# A two-helix minibinder on the CGI121 surface

The target is CGI121, a subunit of the EKC/KEOPS complex, from Mortierellaceae; the chain used here may be a single domain of it. KEOPS takes part in a universal modification of transfer RNA. Every structure and every binding effect described here is computed, not measured.

Target sequence: MESYPLEAVPGTGEVHMACFTSVKNAPELKERLQAQDKTLTFAMVESNLIMDVFQLLTAATKAAKDHEAGKLSTQSLSSEIIYNLSPTRNIAESLKRFGINEDTTSLIAVKIGGNPDEVLEDMSKTVDGILISFSKLDQEKDMVRLRQYYKIDPKVTEHKDILNWIIGAMAMKNIQ

Starting minibinder, 72 residues: MRERIIKRLLELLERAYEIRLVKFLDFLEIMKKKQGLSEDQLEKIAKEIQEIAKIYISYVIKKFERELEKEE

This is the structural model for those sequences.
């Protein structure tokens, strides 16, 4: 698990991010999300759409800022993080594209705040999967969907430049 | 001594921040051609980019601190 301070939102603590593979209970997790299960206190994101932890950190920072200001577009911090990853303003579409589905076998769990050890324990008890390092995450990207969802210009081919395009597309949403 | 190392890292990260901003400006030029962005939209995007660059600096600092902890 990796943790990063949210310096733009003092007093919120850190954002905690854990990568799970070989996930076996995605249908159950999706069912709990649809039932608005309040014991699910963290976001679950499709890992193959995340090029770098920086995408998640950007999305989480905005979610925390909007939460403090009472300006969430969605029902929770967890759904807001997923929504902020999307380049579009369609909430249902954003949650479907970047959130988990019944076929998900690799996911990133993201939580703003809380004690790191307790957060990791809760994530590990909830997600029936194998905790892996983020270095292994870089090997399983869905580049077809990434290019489609973010409308990445065909001239943008280097991975570093693709990340910059994704971050820019997320920022463009905020000015609409 | 450790403080001196951290201060030197912050100076290097300020240069990395400037480089990151230039790459976002390249993105903006492409989008301006495709979508015809107004001056007001460009100004708002520039402010968003500045906030994102601050997040990037914090991200790099934290990764560096974690590497130092592994060596100790």
């Amino acid at each position: 698990m990796e943790s990063y301070p949210l310096e733009a939102v003092p007093g919120t603590g850190e954002v905690h991010m854990a990568c799970f593979t070989s996930v076996k209970n995605a249908p159950e997790l999706k069912e709990r999300l649809q039932a608005q299960d309040k014991t699910l206190t963290f976001a679950m994101v499709e890992s193959n759409l995340i090029m770098d932890v920086f995408q998640l950190l950007t999305a989480a920072t905005k979610a925390a800022k909007d939460h403090e200001a009472g300006k969430l577009s969605t029902q929770s911090l967890s759904s807001e993080i997923i929504y902020n990853l999307s380049p579009t303003r369609n909430i249902a579409e954003s949650l479907k594209r970047f959130g988990i589905n019944e076929d998900t076998t690799s996911l990133i769990a993201v939580k703003i705040g809380g004690n790191p050890d307790e957060v990791l324990e809760d994530m590990s008890k909830t997600v029936d999967g194998i905790l892996i390092s983020f270095s292994k995450l870089d090997q399983e990207k869905d580049m077809v969907r990434l290019r489609q969802y973010y409308k990445i210009d065909p001239k943008v081919t280097e991975h570093k430049d693709i990340l910059n395009w994704i971050i820019g597309a997320m920022a463009m949403k905020n000015i609409q | 001594m450790r403080e001196r190392i951290i201060k030197r890292l912050l100076e290097l990260l300020e240069r990395a921040y400037e480089i990151r901003l230039v790459k976002f400006l390249d993105f903006l030029e492409i989008m301006k051609k495709k979508q015809g962005l107004s001056e007001d939209q460009l100004e708002k995007i520039a402010k968003e980019i500045q906030e994102i660059a601050k997040i990037y600096i914090s991200y790099v600092i934290k990764k560096f601190e974690r590497e130092l902890e592994k060596e100790e």

The site poses a mixed chemical problem. The target's Phe54, Leu57, Trp165, Ile167, Met172 and Ile175 offer a greasy surface, with Gly168 and Ala171 leaving little side chain among them. Around this lie charged and polar groups: Glu2, Glu7, Asp52, Asp153, Lys160, Asp161, Asn164 and Asn174. A binder has to bury the first group without leaving the second unsatisfied. The starting design, the first reference, does this with two helices. Helix 1 runs its contacts over Trp165 and Asn164, while helix 2 spans from Ile175 past Phe54 to the strand residues Glu2 and Tyr4.

## Glutamate 48 to leucine, tyrosine 56 to tryptophan

Both residues sit on helix 2. In the reference, Glu48 hydrogen-bonds to the target's Asn174 and lies against it, and Tyr56 packs on the target's Phe54. The mutant puts an aliphatic side chain at the first position and a larger aromatic one at the second.

This mutant is expected to be a weaker binder, and the reference stays. The modelled complex is too uncertain for its contacts to be read. One plausible factor is that leucine cannot hydrogen-bond to Asn174 through its side chain, but the tryptophan could matter as much.

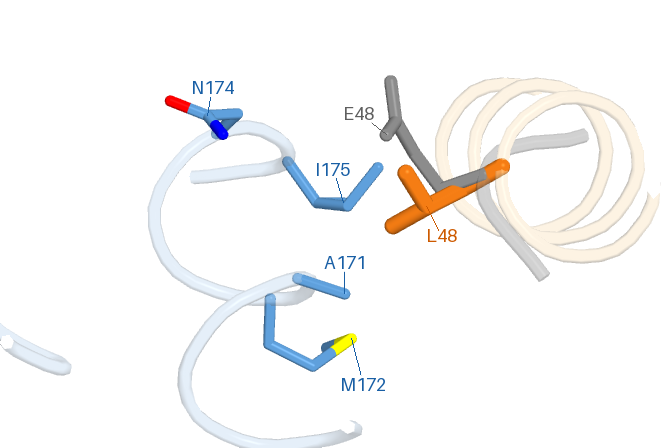
Glutamate 48 to leucine near the target's Ala171, Met172, Asn174 and Ile175, with the old side chain in gray, the new one in orange and target residues in blue. The close-ups each come from a single predicted structure, whose polar contacts are dashed; the text follows the consensus of the predictions, so the two can differ.

## Phenylalanine 24 to methionine, phenylalanine 27 to tyrosine, isoleucine 45 to glutamate

Phe24 and Phe27 are on helix 1, Ile45 on helix 2. Phe24 packs on the target's Ile167 and Gly168; Phe27 on its Trp165, Gly168 and Met172; Ile45 on its Met172 and Ile175.

The score puts this mutant far below the reference, which is kept. No interface can be read with confidence. The likely problem is polarity, since a charged glutamate now faces Met172 and Ile175, though the three mutations cannot be separated.

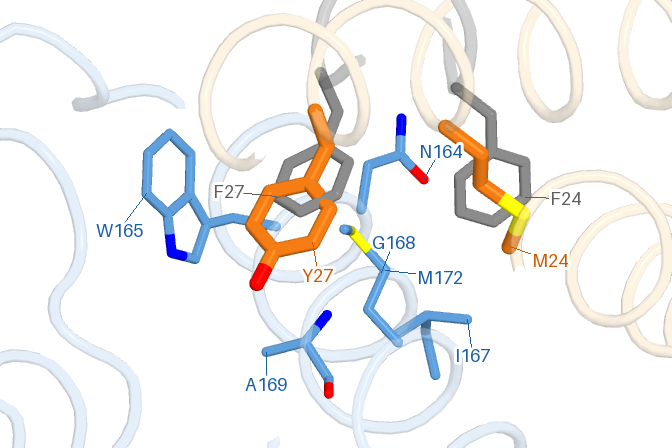
Phenylalanine 27 to tyrosine and phenylalanine 24 to methionine, with the target's Asn164, Trp165, Ile167, Gly168, Ala169 and Met172.

## Isoleucine 45 to leucine, arginine 66 to glutamine

Ile45 again covers the target's Met172 and Ile175. Arg66, near the far end of helix 2, packs on the target's Glu2 and forms a salt bridge with it.

The predicted effect is neutral: mutant and reference come out about level, and the reference is unchanged. Leu45 keeps both contacts and adds the target's Ala171. Gln66 holds nothing steadily, but the binder's Lys63 now pairs with Glu2 and hydrogen-bonds to the target's Tyr4. A second positive charge nearby may therefore make up for the lost arginine.

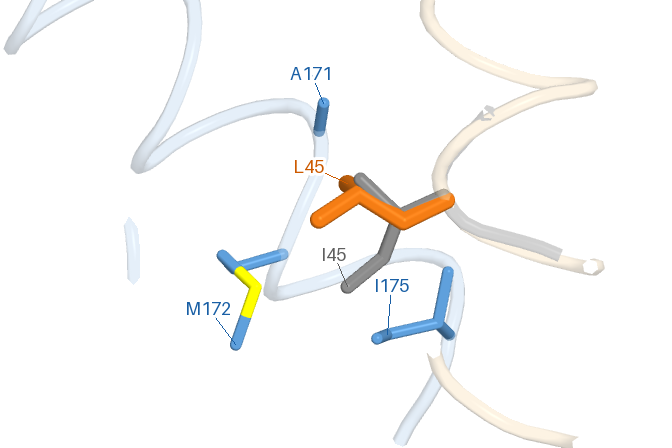
Isoleucine 45 to leucine beside the target's Ala171, Met172 and Ile175.

## Arginine 20 to lysine, lysine 62 to threonine

Arg20, on helix 1, hydrogen-bonds to the target's Asn164. Lys62, on helix 2, packs on the target's Tyr4 and Pro5 and forms a salt bridge with its Glu14.

This mutant is predicted to bind better, so both mutations carry forward into a new reference. Lys20 keeps the hydrogen bond to Asn164. Thr62 still touches Tyr4 but gives up Pro5 and Glu14. The contacts show losses and no gain, so they do not explain the improvement.

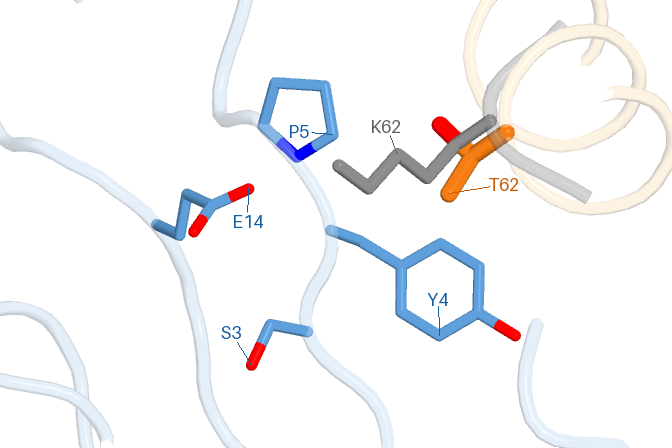
Lysine 62 to threonine near the target's Ser3, Tyr4, Pro5 and Glu14.

## Isoleucine 55 to glutamine, tyrosine 56 to phenylalanine, tyrosine 59 to methionine

These three lie close together on helix 2. Ile55 packs on the target's Phe54, Leu57 and Thr61, and Tyr56 on Phe54. Tyr59 packs on the target's Tyr4, Val53, Phe54 and Leu57 while hydrogen-bonding to its Asp52.

The mutations are predicted to be very harmful together, and the reference stands. The model gives no dependable contacts. Glutamine is a poor match for a greasy patch, and methionine lacks the hydroxyl that can serve Asp52; either could contribute.

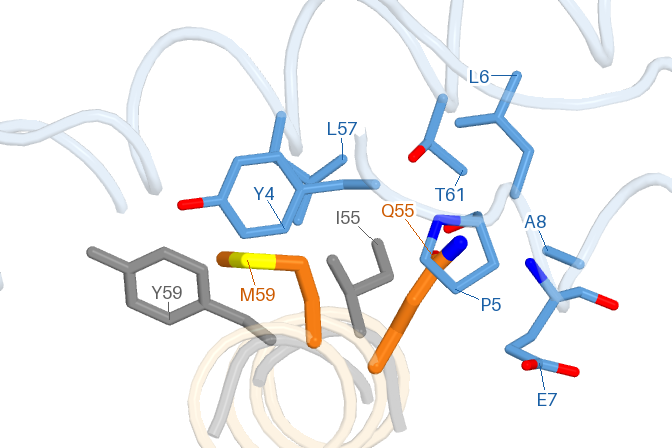
Tyrosine 59 to methionine and isoleucine 55 to glutamine, laid onto the earlier design's pose, with the target's Tyr4, Pro5, Leu6, Glu7, Ala8, Leu57 and Thr61.

## Lysine 20 to proline, methionine 31 to isoleucine, glutamate 48 to aspartate

Lys20 and Met31 are on helix 1, Glu48 on helix 2. Lys20 hydrogen-bonds to the target's Asn164, Met31 packs on its Trp165, and Glu48 hydrogen-bonds to its Asn174.

By the score this mutant is greatly inferior, and the reference is retained. The predicted interface is not clear enough to interpret. Proline tends to disrupt a helix, which makes it the natural suspect, but the other two mutations are not cleared.

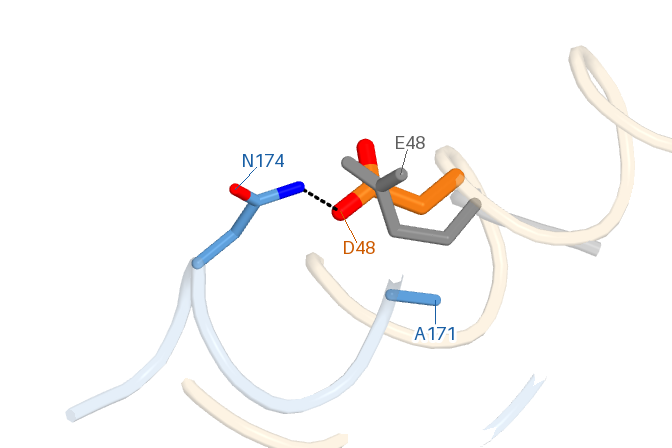
Glutamate 48 to aspartate near the target's Ala171 and Asn174.

## Phenylalanine 27 to tyrosine, lysine 44 to tyrosine

Phe27 packs on the target's Trp165, Gly168 and Met172 from helix 1. Lys44, on helix 2, lies against the target's Ile175.

The mutant is expected to bind less well than the reference, which remains in place. Tyr44 keeps Ile175 and adds a hydrogen bond to the target's Asn174. Tyr27, however, has only a marginal contact with Met172, and the binder's Lys20, Lys23 and Phe24 lose contacts with Asn164 and Ile167. The added hydroxyl at position 27 probably sits poorly in this greasy region.

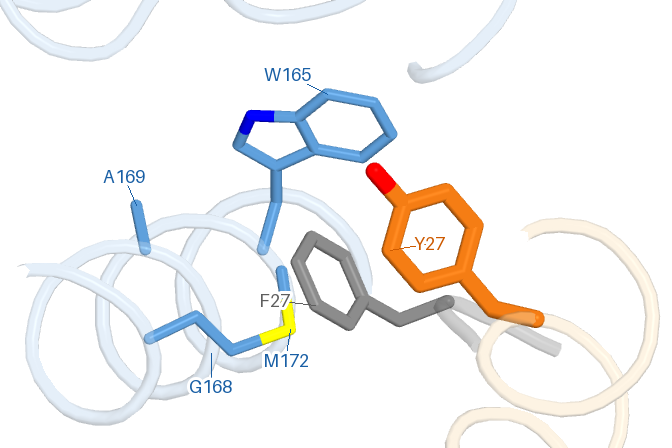
Phenylalanine 27 to tyrosine with the target's Trp165, Gly168, Ala169 and Met172.

## Phenylalanine 27 to leucine, arginine 66 to valine

Phe27 has the same three target partners as before. Arg66 packs on and pairs with the target's Glu2, and also hydrogen-bonds to Tyr4 and to the backbone of Ser3.

The predicted effect is strongly negative, and neither mutation is kept. The contacts cannot be read reliably. Leucine is smaller than phenylalanine and not aromatic, while valine carries no charge to answer Glu2, so both changes could cost something.

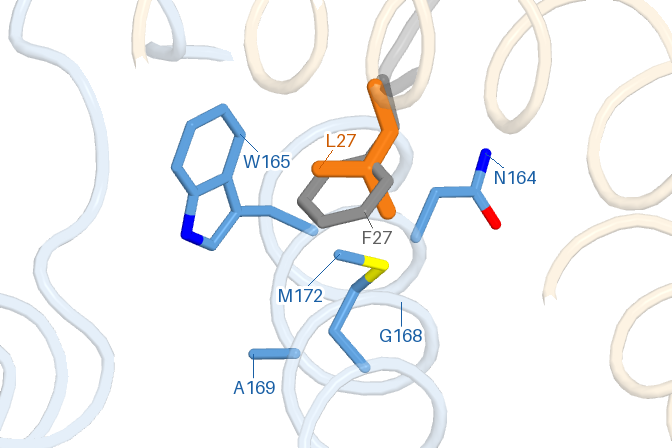
Phenylalanine 27 to leucine near the target's Asn164, Trp165, Gly168, Ala169 and Met172.

## Lysine 23 to serine, isoleucine 45 to threonine, threonine 62 to leucine

Lys23, on helix 1, forms a salt bridge with the target's Asp161 and packs on Asp161 and Asn164. On helix 2, Ile45 packs on the target's Ala171, Met172 and Ile175, and Thr62 on its Tyr4.

This mutant is predicted to be a weaker binder; the reference holds. Ser23 hydrogen-bonds to Asn164 but loses Asp161. Thr45 retains only Met172, whereas Leu62 gains Pro5 alongside Tyr4. The smaller, more polar threonine probably gives up useful greasy contact at position 45.

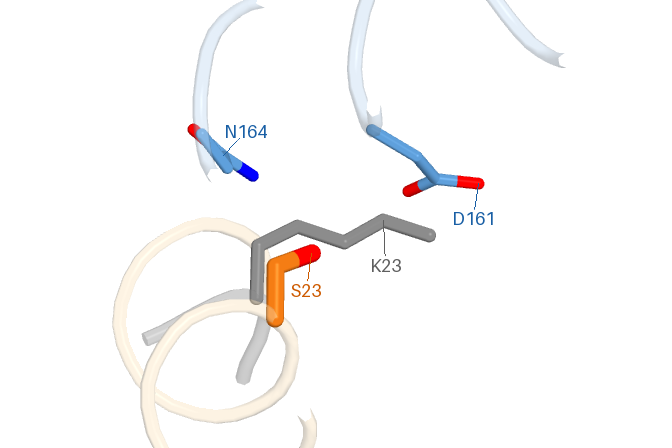
Lysine 23 to serine with the target's Asp161 and Asn164.

## Glutamine 35 to isoleucine, serine 58 to arginine

Gln35, at the end of helix 1, makes only slight contact with the target's Met172. Ser58, on helix 2, just grazes its Pro5 and Glu7.

The pair is predicted to be harmful, and the reference does not change. Arg58 does form a salt bridge with Glu7, and Ile35 touches Met172 no more than glutamine did. Elsewhere the binder's Ile45 loses Ala171 and its Glu48 loses the hydrogen bond to Asn174. The new charge pair evidently does not make up the difference, and the contacts do not show why those distant ones go.

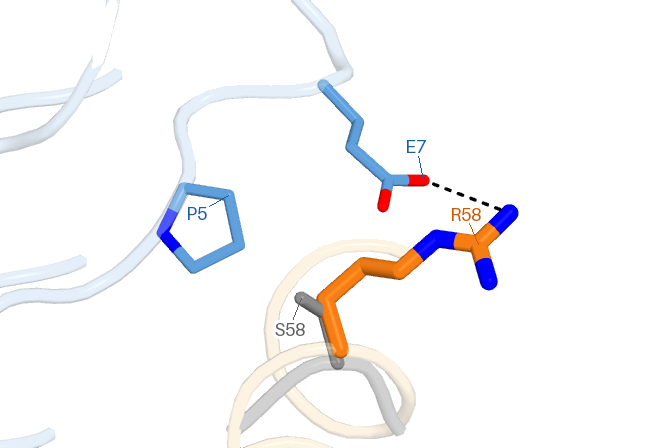
Serine 58 to arginine beside the target's Pro5 and Glu7.

## Lysine 23 to glutamate, isoleucine 49 to phenylalanine

Lys23 still pairs with the target's Asp161 and packs on Asn164. Ile49, on helix 2, has no lasting contact with the target.

This mutant is superior by the score and becomes the new reference, with both mutations carried forward. Glu23 exchanges Asp161 for a salt bridge with the target's Lys160 and hydrogen-bonds to Asn164. Phe49 reaches the target's Gly168 and Ala171. The larger aromatic side chain probably helps by covering surface that isoleucine left alone, though the charge reversal may share the benefit.

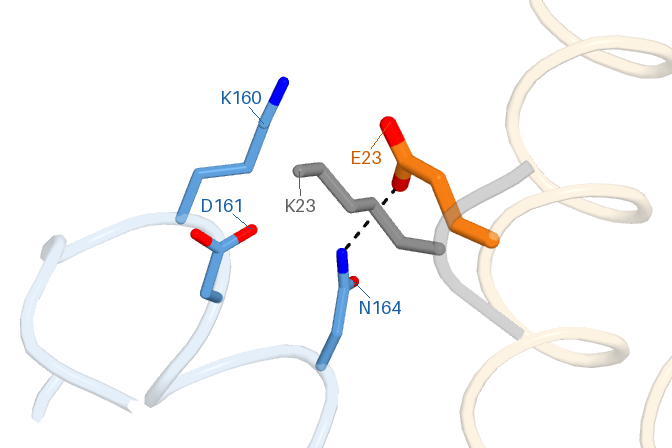
Lysine 23 to glutamate with the target's Lys160, Asp161 and Asn164.

## Isoleucine 55 to serine, tyrosine 59 to phenylalanine

Ile55 packs on the target's Phe54, Leu57 and Thr61. Tyr59 covers the target's Tyr4, Val53, Phe54 and Leu57 and hydrogen-bonds to its Asp52.

Binding is predicted to be much worse, so the reference is kept. The complex is not modelled with enough confidence to list contacts. Serine is small and polar where the target is greasy, and phenylalanine has no hydroxyl for Asp52; the two effects are not separated.

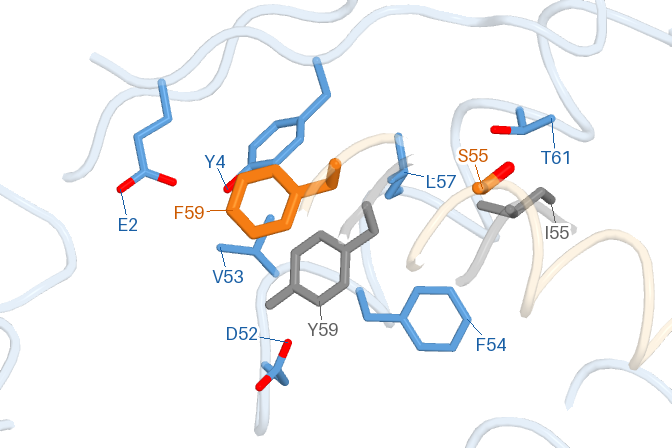
Tyrosine 59 to phenylalanine and isoleucine 55 to serine, laid onto the earlier design's pose, with the target's Glu2, Tyr4, Asp52, Val53, Phe54, Leu57 and Thr61.

## Lysine 20 to phenylalanine, glutamate 48 to aspartate

Lys20 hydrogen-bonds to the target's Asn164. Glu48 hydrogen-bonds to and packs on the target's Asn174.

The mutant falls far short of the reference by the score and is dropped. Phe20 turns up against the target's Phe54, and Asp48 makes only faint contact with Ala171 and Asn174. The binder's Phe49 also loses Gly168 and Ala171. Aspartate's shorter side chain may not reach Asn174 well, but the phenylalanine could be equally to blame.

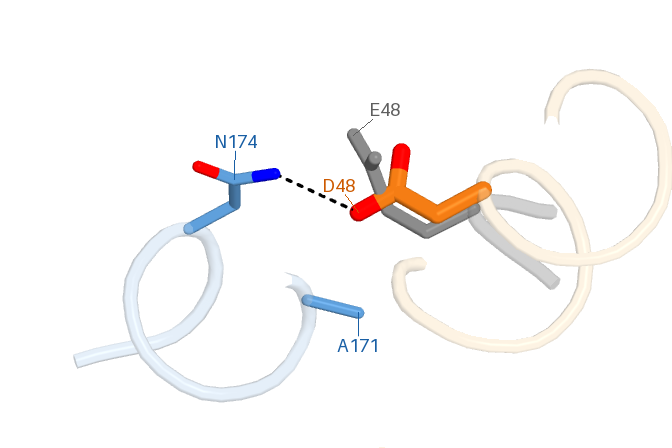
Glutamate 48 to aspartate near the target's Ala171 and Asn174.

## Lysine 20 to asparagine, tyrosine 59 to phenylalanine

Lys20 has its hydrogen bond to the target's Asn164, and Tyr59 its hydrogen bond to Asp52 plus four packing partners.

The predicted effect is again strongly negative, leaving the reference as it was. This time the contacts can be read. Phe59 keeps all four packing partners, Tyr4, Val53, Phe54 and Leu57, and loses only Asp52. Asn20 has no stable partner. The missing hydroxyl at position 59 is a likely contributor, with position 20 a possible second.

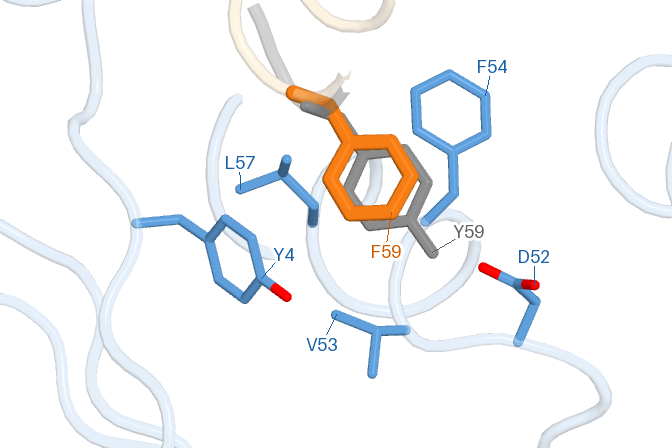
Tyrosine 59 to phenylalanine with the target's Tyr4, Asp52, Val53, Phe54 and Leu57.

## Glutamate 51 to aspartate, lysine 63 to isoleucine

Both are on helix 2 and at the margin of the interface. Glu51 lightly touches the target's Lys65, and Lys63 lightly touches its Tyr4.

Despite those modest contacts, the mutant is expected to be a far weaker binder, and the reference stays. The new interface cannot be read, and the old contacts are too slight to account for so large a drop.

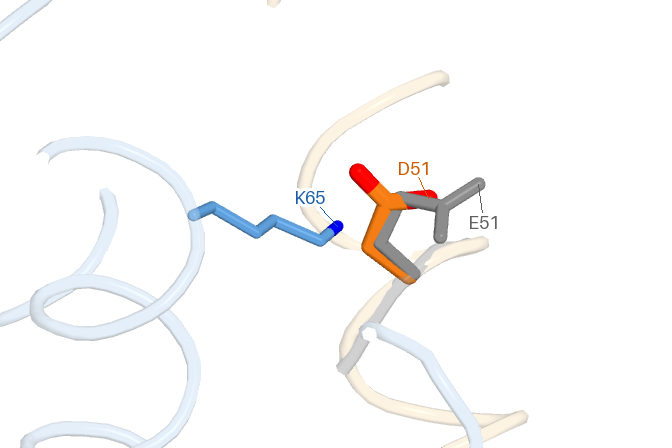
Glutamate 51 to aspartate near the target's Lys65.

## Isoleucine 30 to glutamate, methionine 31 to phenylalanine, isoleucine 45 to leucine

On helix 1, Ile30 packs on the target's Trp165, and Met31 on its Trp165 and Met172. On helix 2, Ile45 packs on the target's Ala171, Met172 and Ile175.

The mutant is predicted to bind better than the reference and replaces it, with all three mutations carried forward. Phe31 keeps Trp165 and Met172 and adds Gly168; Leu45 keeps its three partners; Glu30 has no steady contact. The binder's Lys20 and Glu23 lose their contacts with Asn164, while its Phe24 and Phe27 now pack there. The broader aromatic contact of Phe31 is a reasonable explanation, but not an isolated one.

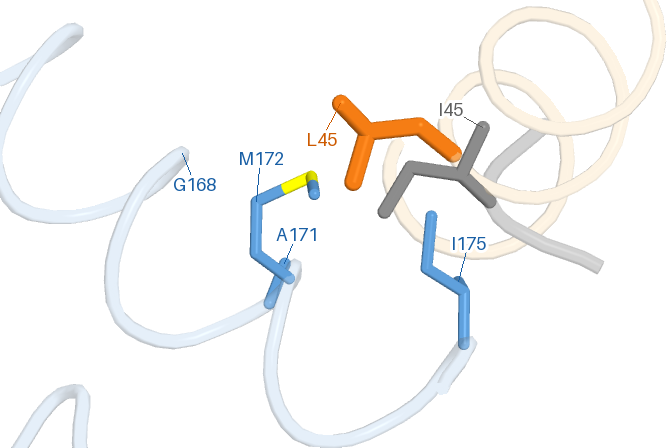
Isoleucine 45 to leucine with the target's Gly168, Ala171, Met172 and Ile175.

## Glutamate 23 to tyrosine, tyrosine 59 to histidine

Glu23 forms a salt bridge with the target's Lys160. Tyr59 still has its four packing partners and the hydrogen bond to Asp52.

Together these are predicted to be very harmful, and the reference is kept. Tyr23 packs on Asn164 but loses Lys160. His59 retains Tyr4 and Leu57 and loses Val53, Phe54 and Asp52. The smaller ring at position 59 probably covers less of the target, while the lost charge pair may add to the damage.

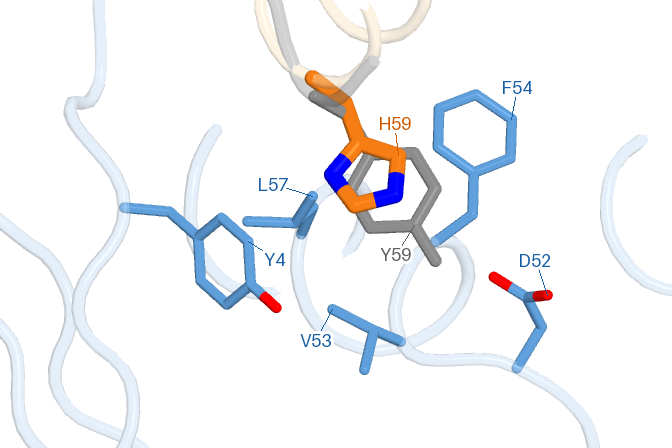
Tyrosine 59 to histidine with the target's Tyr4, Asp52, Val53, Phe54 and Leu57.

## Isoleucine 55 to valine, serine 58 to asparagine

Ile55 packs on the target's Phe54, Leu57 and Thr61, and Ser58 barely meets its Pro5 and Glu7.

The two mutations look harmless: the score is about the same, and the reference is not replaced. Val55 keeps all three partners, and Asn58 packs on Glu7. Valine is only slightly smaller than isoleucine and just as greasy, which fits the small effect.

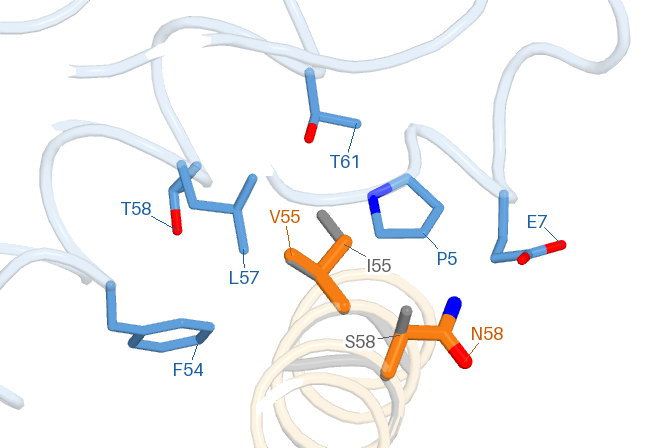
Isoleucine 55 to valine and serine 58 to asparagine with the target's Pro5, Glu7, Phe54, Leu57, Thr58 and Thr61.

## The best design

The best design is the reference set by glutamate 30, phenylalanine 31 and leucine 45, which also carries lysine 20, glutamate 23, phenylalanine 49 and threonine 62. It is predicted to bind far better than the starting design, and its modelled interface is confident.

Final sequence: MRERIIKRLLELLERAYEIKLVEFLDFLEEFKKKQGLSEDQLEKLAKEFQEIAKIYISYVITKFERELEKEE

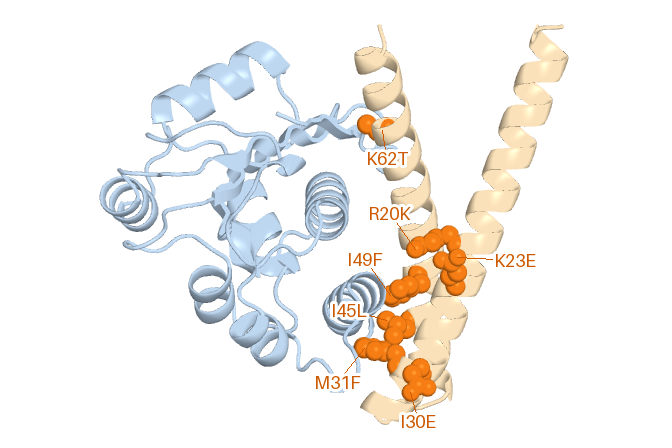
The whole final complex, with the target in pale blue, the binder in pale orange and the side chains that differ from the start as orange spheres.

## What this target wants from a binder

Every mutant here combines at least two mutations, so these lessons are what the predictions favor, not proven effects of single residues.

The center calls for greasy side chains, several of them aromatic. Phenylalanine is favored at 27, where tyrosine and leucine appear only in weaker mutants, and at 31 and 49, where it arrives with improvements. These residues cover the target's Trp165, Gly168 and their neighbors. Position 45 accepts isoleucine or leucine against Met172 and Ile175; glutamate and threonine there go with losses. Position 55 accepts isoleucine or valine against Phe54 and Leu57, while glutamine and serine accompany large drops.

Tyrosine 59 has the most consistent case. It pairs a broad greasy contact with a hydrogen bond to the target's Asp52, and methionine, phenylalanine and histidine all appear in much weaker mutants.

At the rim, polar groups should match their partners. Glutamate 48 suits Asn174, and neither leucine nor the shorter aspartate appears in a successful mutant. Glutamate 23 can pair with Lys160. Arginine 66 answers Glu2, though glutamine is tolerated in one mutant where Lys63 takes over that charge. Lysine 20 is less clear: its replacements all accompany large losses, yet the best design does without its contact to Asn164.

The predictions advise against putting polar or charged groups into the greasy center, trimming its aromatic rings, or counting on an added contact at the edge to pay for losses elsewhere. The arginine at 58 gains a salt bridge in a mutant that still ranks lower.